Designing a nanobody against a bacterial glutaredoxin family protein

The nanobody covers a surface of loops, short helical stretches and the end of a strand on its target, a bacterial glutaredoxin family protein. Acidic side chains lie there alongside hydrophobic ones. Every structure and outcome below comes from computation, and none has been tested in the laboratory.

Target sequence: MLMLTLTLFHTDGCHLCEQAWALVEQAGLAGRTRRCDILDDADWLEAYRVRIPVVRDEAGRELGWPFTLAELQAWLAARE

Starting nanobody: QVQLQESGGGLVQAGGSLRLSCAASGRTSSINVMGWFRQAPGKEREFVAAILLGTGKIYDADSVKGRFAISRDNAKNTVYLQMNSLKPEDTAVYYCAAIEFHETPTTFRLDVYWGQGTQVTVSS

This is the structural model for those sequences.
Amino acid sequence: MLMLTLTLFHTDGCHLCEQAWALVEQAGLAGRTRRCDILDDADWLEAYRVRIPVVRDEAGRELGWPFTLAELQAWLAARE
Amino acid sequence: QVQLQESGGGLVQAGGSLRLSCAASGRTSSINVMGWFRQAPGKEREFVAAILLGTGKIYDADSVKGRFAISRDNAKNTVYLQMNSLKPEDTAVYYCAAIEFHETPTTFRLDVYWGQGTQVTVSS
Repeated sequence: MLMLTLTLFHTDGCHLCEQAWALVEQAGLAGRTRRCDILDDADWLEAYRVRIPVVRDEAGRELGWPFTLAELQAWLAARE
Repeated sequence: QVQLQESGGGLVQAGGSLRLSCAASGRTSSINVMGWFRQAPGKEREFVAAILLGTGKIYDADSVKGRFAISRDNAKNTVYLQMNSLKPEDTAVYYCAAIEFHETPTTFRLDVYWGQGTQVTVSS
């Protein structure tokens, strides 16, 4: 089984990003998800400033807000 | 409706220091972040440092850690970039940025306002 590693693109002060993190936690993925603040990198800021929070997997697939827990879980299952 | 005025750029010898200032005016009550980016000739604009005005949290690029420090005055609306131990590689136009957060129940976005830039030149 391949190791699951996710990235959540967010910024401090983003309440929707907090909601997305809560869903990541509810899915049991917190230990496998890195949180990257888009203010730390000009490329992240350009790519994501109009659409955070975004979850990205190792293959580059992205899931953008809004999403529910069920949608997150379905998105993960489809990676196969 | 936010205007940014940079000052403090100039020519300095390697190893020297400069302090950049950026004053925001206009509708400044909605600004969430102020910071600095730079662009050297022939390169992409890169992040330097920022401060989240609500909490004082500081962000800085690895390339300037330990050498540059962002700060703000207690009156708000003005940020400073103290640049120490300057290297020729720090030569660039430095741009002040102000960032507004816009959140609805379903979306979050950042709008960025840019200053006109101030030239910093570090001679070897």

Residues are numbered sequentially along each chain, not by an antibody scheme. Each mutant carries one replacement in the nanobody and is compared with the baseline, the best design so far.

Mutant 1. What does phenylalanine do in place of Leu110, a CDR3 residue that packs against target Ile38, Arg49 and Ile52 and hydrogen-bonds to Arg49 through its backbone? Result: the calculation disfavors it. The ring keeps Ile38 and Arg49 and reaches target Thr11, Leu39 and Leu45, but leaves Ile52, while nanobody Tyr59 loses a hydrogen bond. Touching more residues need not mean fitting better.

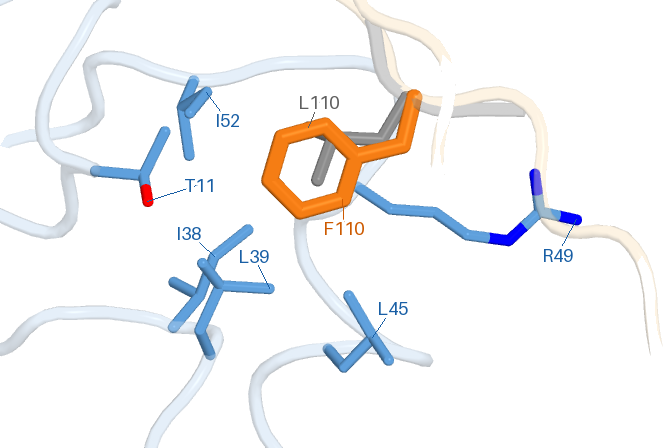
Phenylalanine (orange) in place of Leu110 (gray), with target residues in blue, including Ile38, Arg49 and Ile52. Each close-up shows one of several predicted models, with close polar atoms joined by dashes; the text follows the consensus of the predictions, so the two can differ.

Mutant 2. Tyr59 in CDR2 hydrogen-bonds to target Asp12 and Asp37 and rests against Leu39. What happens with asparagine in its place? Result: the modelled interaction gets stronger, and this becomes the baseline. Asn59 only grazes target Asp37 and Asp40. Elsewhere, nanobody Asp111 gains a salt bridge to target Arg49, and Leu110 trades target Ile52 for Leu45, so the benefit may come from the nanobody settling differently.

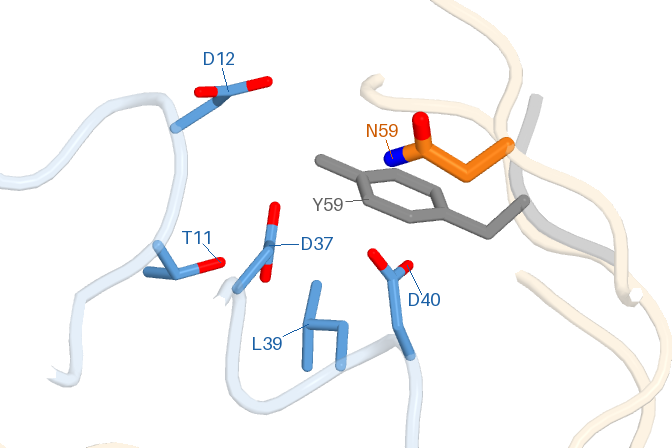
Asparagine in place of Tyr59, near target Asp12, Asp37 and Asp40.

Mutant 3. How about tyrosine in place of Leu52, a CDR2 residue lying against target Asp12? Result: it is superior by the score and is carried forward. Tyr52 hydrogen-bonds to target Thr11, Asp37 and the Asp12 backbone, and packs against Asp12 and Leu39. Nanobody Asn59 now bonds to Asp37, and Leu110 returns to Ile52. A ring tipped with a hydroxyl seems well matched to this partly polar, partly greasy patch.

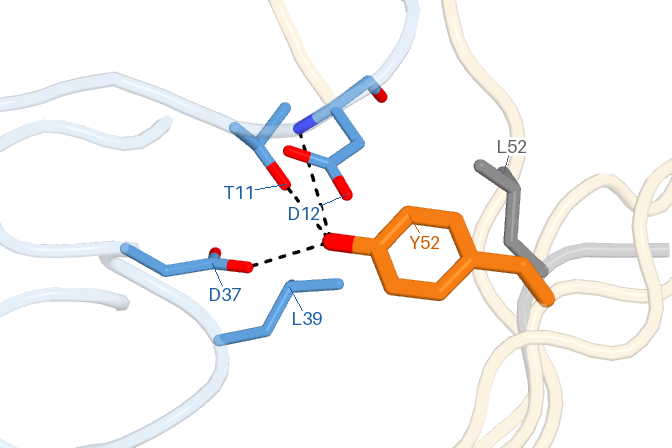
Tyrosine in place of Leu52, with target Thr11, Asp12, Asp37 and Leu39.

Mutant 4. Asp111 in CDR3 has only marginal contact with target Arg49 in this baseline. Does asparagine in its place matter? Result: the score is essentially unchanged, and the baseline stays. The contact remains marginal, suggesting that the negative charge contributes little.

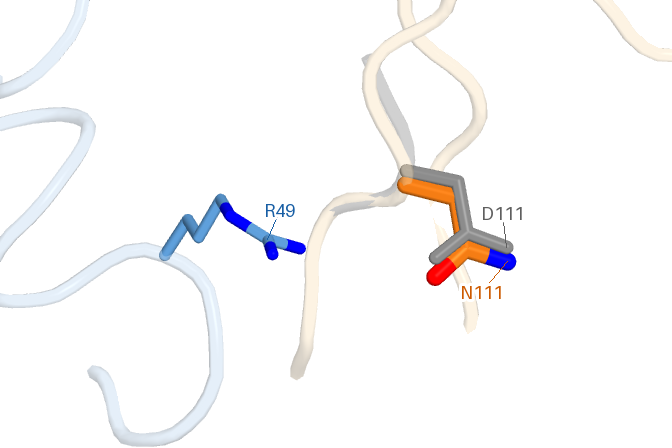
Asparagine in place of Asp111, beside target Arg49.

Mutant 5. Phe108 in CDR3 sits against target Thr11, Cys14 and Ile52. What follows from leucine in its place? Result: the modelled interaction weakens. Leucine keeps Cys14 and Ile52 but loses Thr11. New hydrogen bonds from nanobody positions 107 and 108 to the target's Ile52 backbone apparently cannot make up for the ring's broader surface.

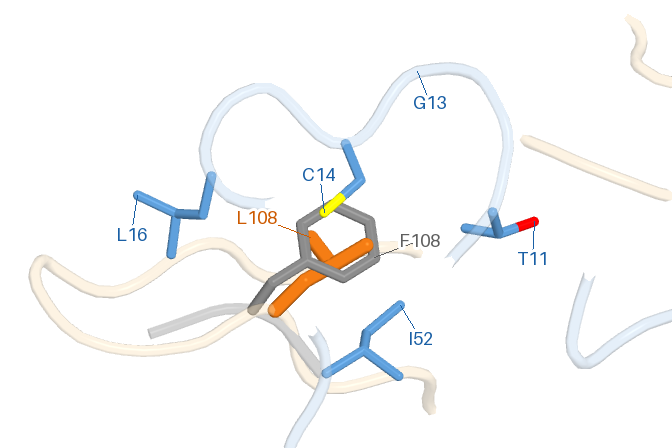
Leucine in place of Phe108, with target Thr11, Cys14 and Ile52.

Mutant 6. And asparagine in place of Phe101, whose CDR3 ring leans on target Thr11? Result: this mutant is inferior by the score. Asn101 merely brushes target Asp12 and Gly13, and nanobody Leu110 slips off target Ile52. The ring probably both covers Thr11 and helps shape the loop.

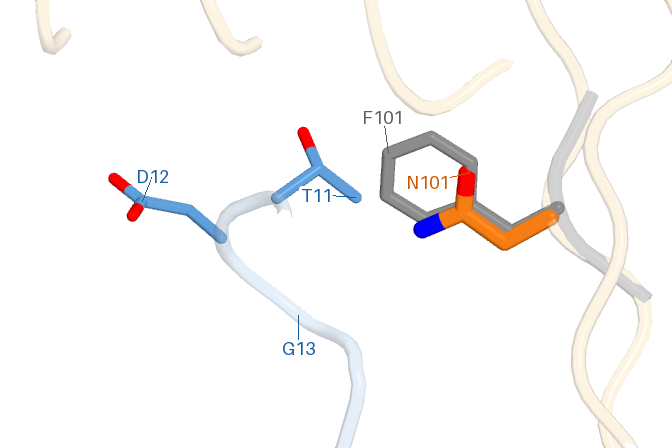
Asparagine in place of Phe101, near target Thr11, Asp12 and Gly13.

Mutant 7. Thr106 in CDR3 hardly reaches target Leu16, Trp65 and Pro66. What does tyrosine do in its place? Result: the calculation is indifferent, and threonine stays. The larger side chain is just as loosely associated with those residues.

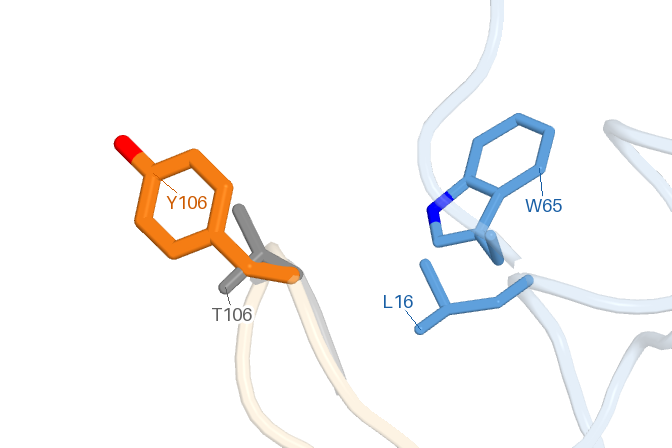
Tyrosine in place of Thr106, near target Leu16 and Trp65.

Mutant 8. What about tryptophan in place of Arg109, which packs against target Val50 from CDR3? Result: the modelled interaction holds about level, so the baseline stands. Tryptophan also rests on Val50, a contact that evidently needs no positive charge.

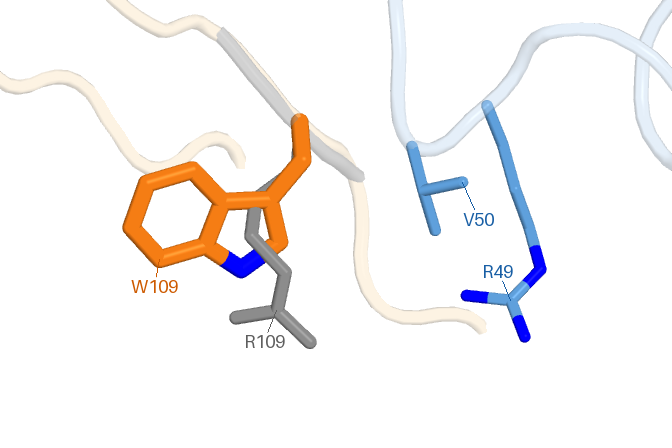
Tryptophan in place of Arg109, with target Arg49 and Val50.

Mutant 9. Nanobody Tyr52 bonds to target Thr11, Asp12 and Asp37 and packs against Leu39. How does asparagine fare in its place? Result: it is disfavored by the calculation. Asn52 scarcely reaches Asp12, and nanobody Asn59 loses its bonds to target Asp37 and Asp40. The amide is polar but probably too short.

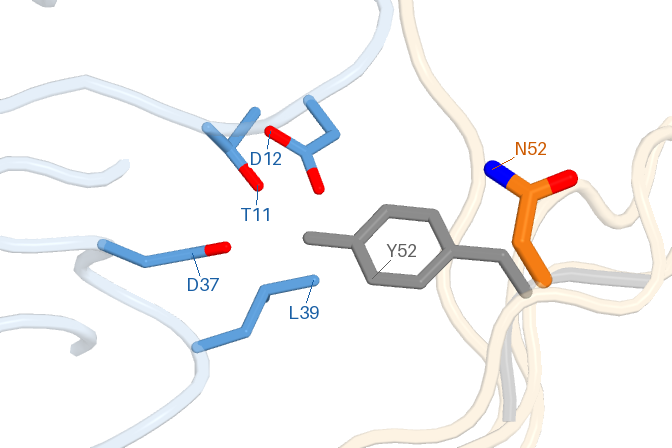
Asparagine in place of Tyr52, with target Thr11, Asp12, Asp37 and Leu39.

Mutant 10. What if valine stands in place of Tyr52, facing the same target Thr11, Asp12, Asp37 and Leu39? Result: the modelled interaction gets weaker. Valine makes no lasting contact, and nanobody Asn59 lets go of Asp37. A small hydrophobic group seems unable to span the gap.

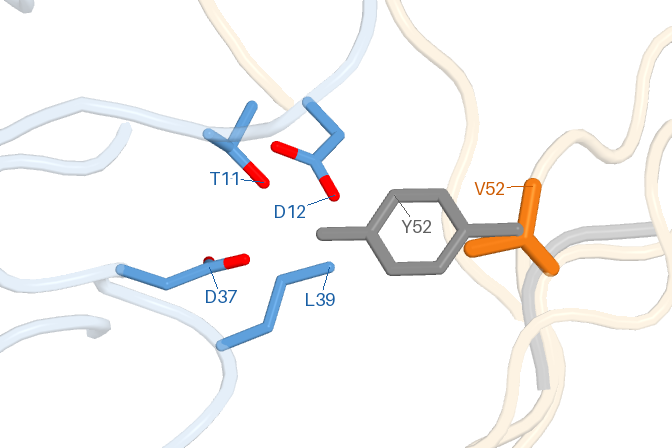
Valine in place of Tyr52, with target Thr11, Asp12, Asp37 and Leu39.

Mutant 11. Serine, like tyrosine, has a hydroxyl. What does it do in place of Tyr52, the partner of target Thr11, Asp12 and Asp37? Result: by the score it is inferior. Serine finds no stable partner, nanobody Asn59 loses both hydrogen bonds, and nanobody Lys57 stops packing against Asp12. The hydroxyl presumably needs the ring to carry it to the target.

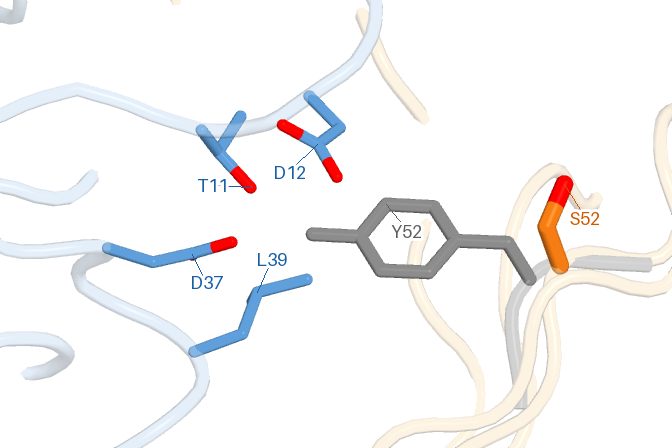
Serine in place of Tyr52, with target Thr11, Asp12, Asp37 and Leu39.

Mutant 12. Nanobody Asn59 currently hydrogen-bonds to target Asp37 and Asp40. What happens with the original tyrosine in its place? Result: the calculation strongly disfavors it. Tyr59 bonds only to target Asp12, and nanobody Lys57 no longer packs there. With Tyr52 occupying this patch, a second ring may crowd it.

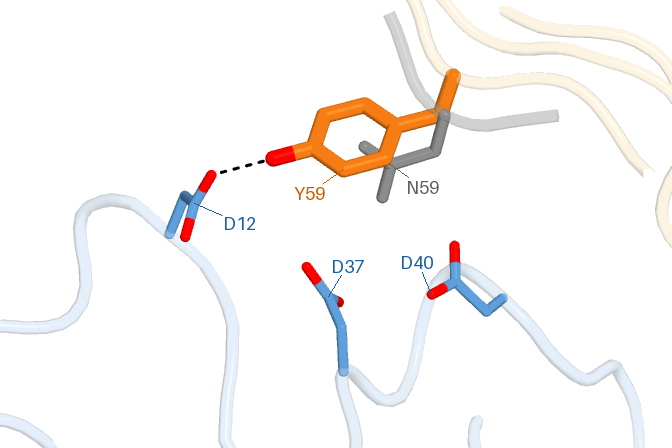
Tyrosine in place of Asn59, with target Asp12, Asp37 and Asp40.

Mutant 13. What comes of lysine in place of Phe108, the nanobody ring against target Thr11, Cys14 and Ile52? Result: the modelled interaction becomes far weaker. No reliable arrangement of the complex emerges, so there are no contacts to interpret. Burying a charge on this uncharged patch would plausibly be costly.

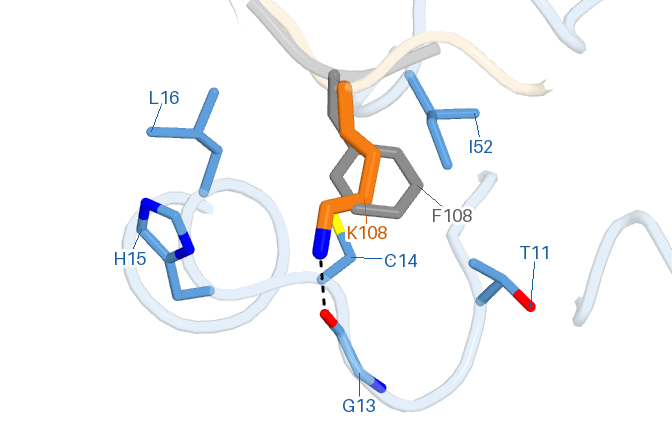
Lysine in place of Phe108, with target residues including Thr11, Cys14 and Ile52.

Mutant 14. And tryptophan in place of nanobody Asp111, at the fringe of target Arg49? Result: it is far inferior by the score, and the nanobody cannot be placed with confidence. Since asparagine is tolerated, bulk or a disturbed loop is a likelier cause than the lost charge.

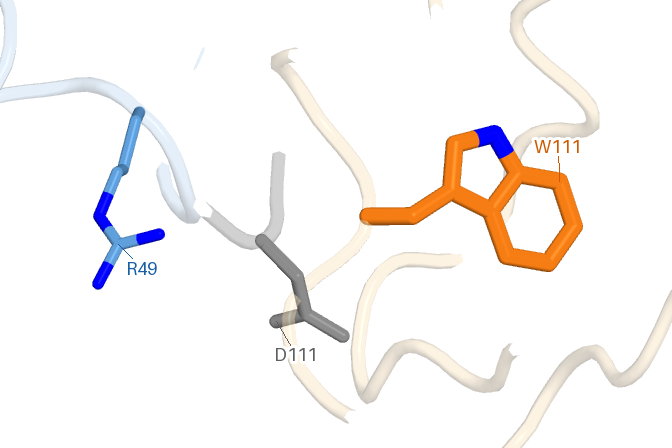
Tryptophan in place of Asp111, beside target Arg49.

Mutant 15. How does valine do in place of nanobody Arg109, against target Val50? Result: the calculation favors it, making it the new baseline. Valine packs against the same residue, so the contacts do not explain the gain. Removing a positive charge near target Arg49 cannot be the whole answer, since tryptophan does that too. A compact, branched side chain may steady the loop.

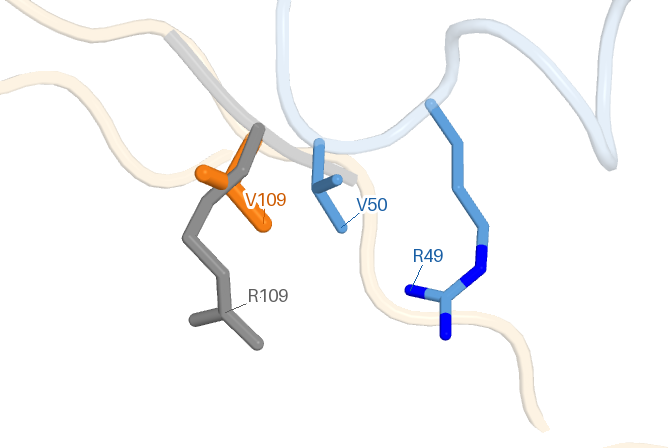
Valine in place of Arg109, with target Arg49 and Val50.

Mutant 16. With Val109 present, what does tyrosine do in place of nanobody Thr106, still on the outskirts of target Leu16, Trp65 and Pro66? Result: again the score hardly moves, and threonine is kept. The contacts remain glancing.

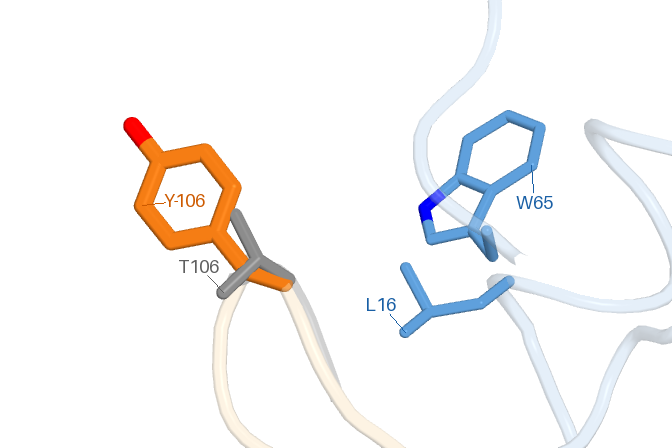
Tyrosine in place of Thr106 in the Val109 design, near target Leu16 and Trp65.

Mutant 17. Val33 in CDR1 packs against target Leu39. What does leucine, one carbon larger, do in its place? Result: the modelled interaction gets much weaker. Leu33 still touches Leu39, and nanobody Glu103 and Leu110 gain packing, but Tyr52 and Asn59 both lose their bonds to target Asp37, and Lys57 stops packing against Asp12. The extra bulk probably displaces the CDR2 network.

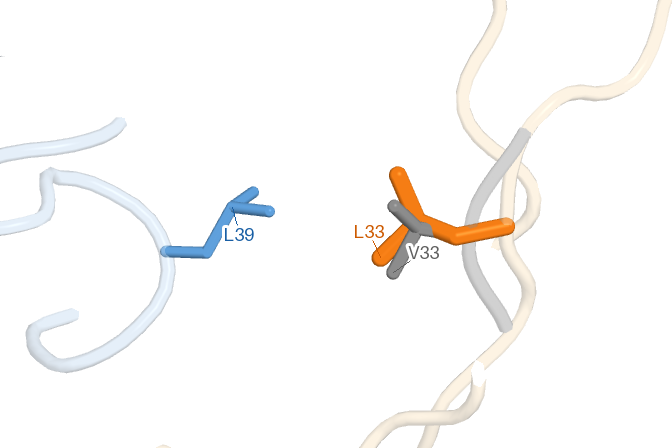
Leucine in place of Val33, against target Leu39.

Mutant 18. What about tryptophan in place of Pro105, a CDR3 residue that just skims target Leu16? Result: the calculation shows no real preference, so proline stays. Tryptophan only grazes target Leu16 and Trp65, suggesting that this part of the loop lies outside the main interface.

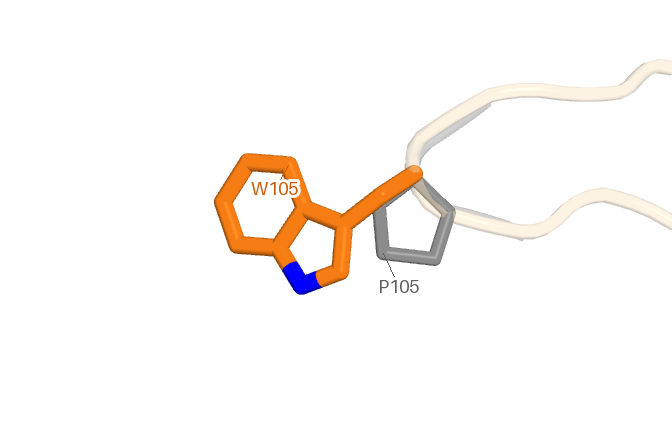
Tryptophan in place of Pro105, with no target residue near enough to be drawn.

The best design combines Tyr52, Asn59 and Val109. It is far superior to the starting nanobody by the score, and its interface is predicted with confidence.

Final nanobody: QVQLQESGGGLVQAGGSLRLSCAASGRTSSINVMGWFRQAPGKEREFVAAIYLGTGKINDADSVKGRFAISRDNAKNTVYLQMNSLKPEDTAVYYCAAIEFHETPTTFVLDVYWGQGTQVTVSS

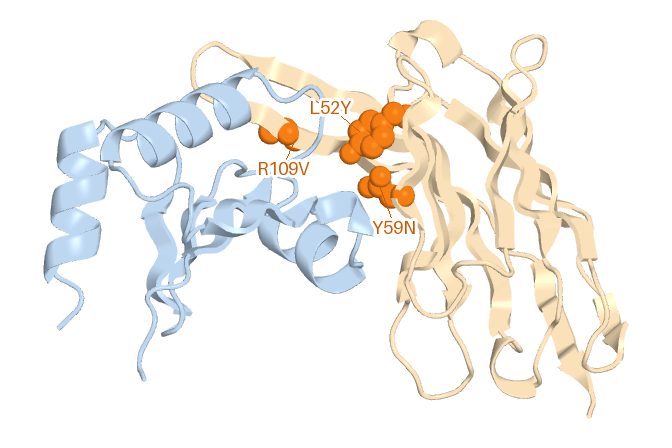
The final complex, with the target pale blue, the nanobody pale orange and the changed side chains as orange spheres.

So what does this target want from a binder? Around its Asp12, Asp37 and Asp40, the predictions favor a polar network: a long, hydrogen-bonding tyrosine at nanobody position 52 and a compact asparagine at 59, with Lys57 supplying salt bridges. On its hydrophobic patches they favor well-fitted side chains: Val33 against target Leu39, Phe101 against Thr11, Phe108 against Cys14 and Ile52, Val109 against Val50, and Leu110 against Ile38 and Ile52. Nanobody Phe37, Phe47 and Glu103 also make contact but are untested.

The predictions argue against short side chains at nanobody position 52, tyrosine at 59, giving up the rings at 101 or 108, and above all a lysine at 108. Extra bulk is disfavored at 33, 110 and 111, and brings no predicted benefit at 105 or 106.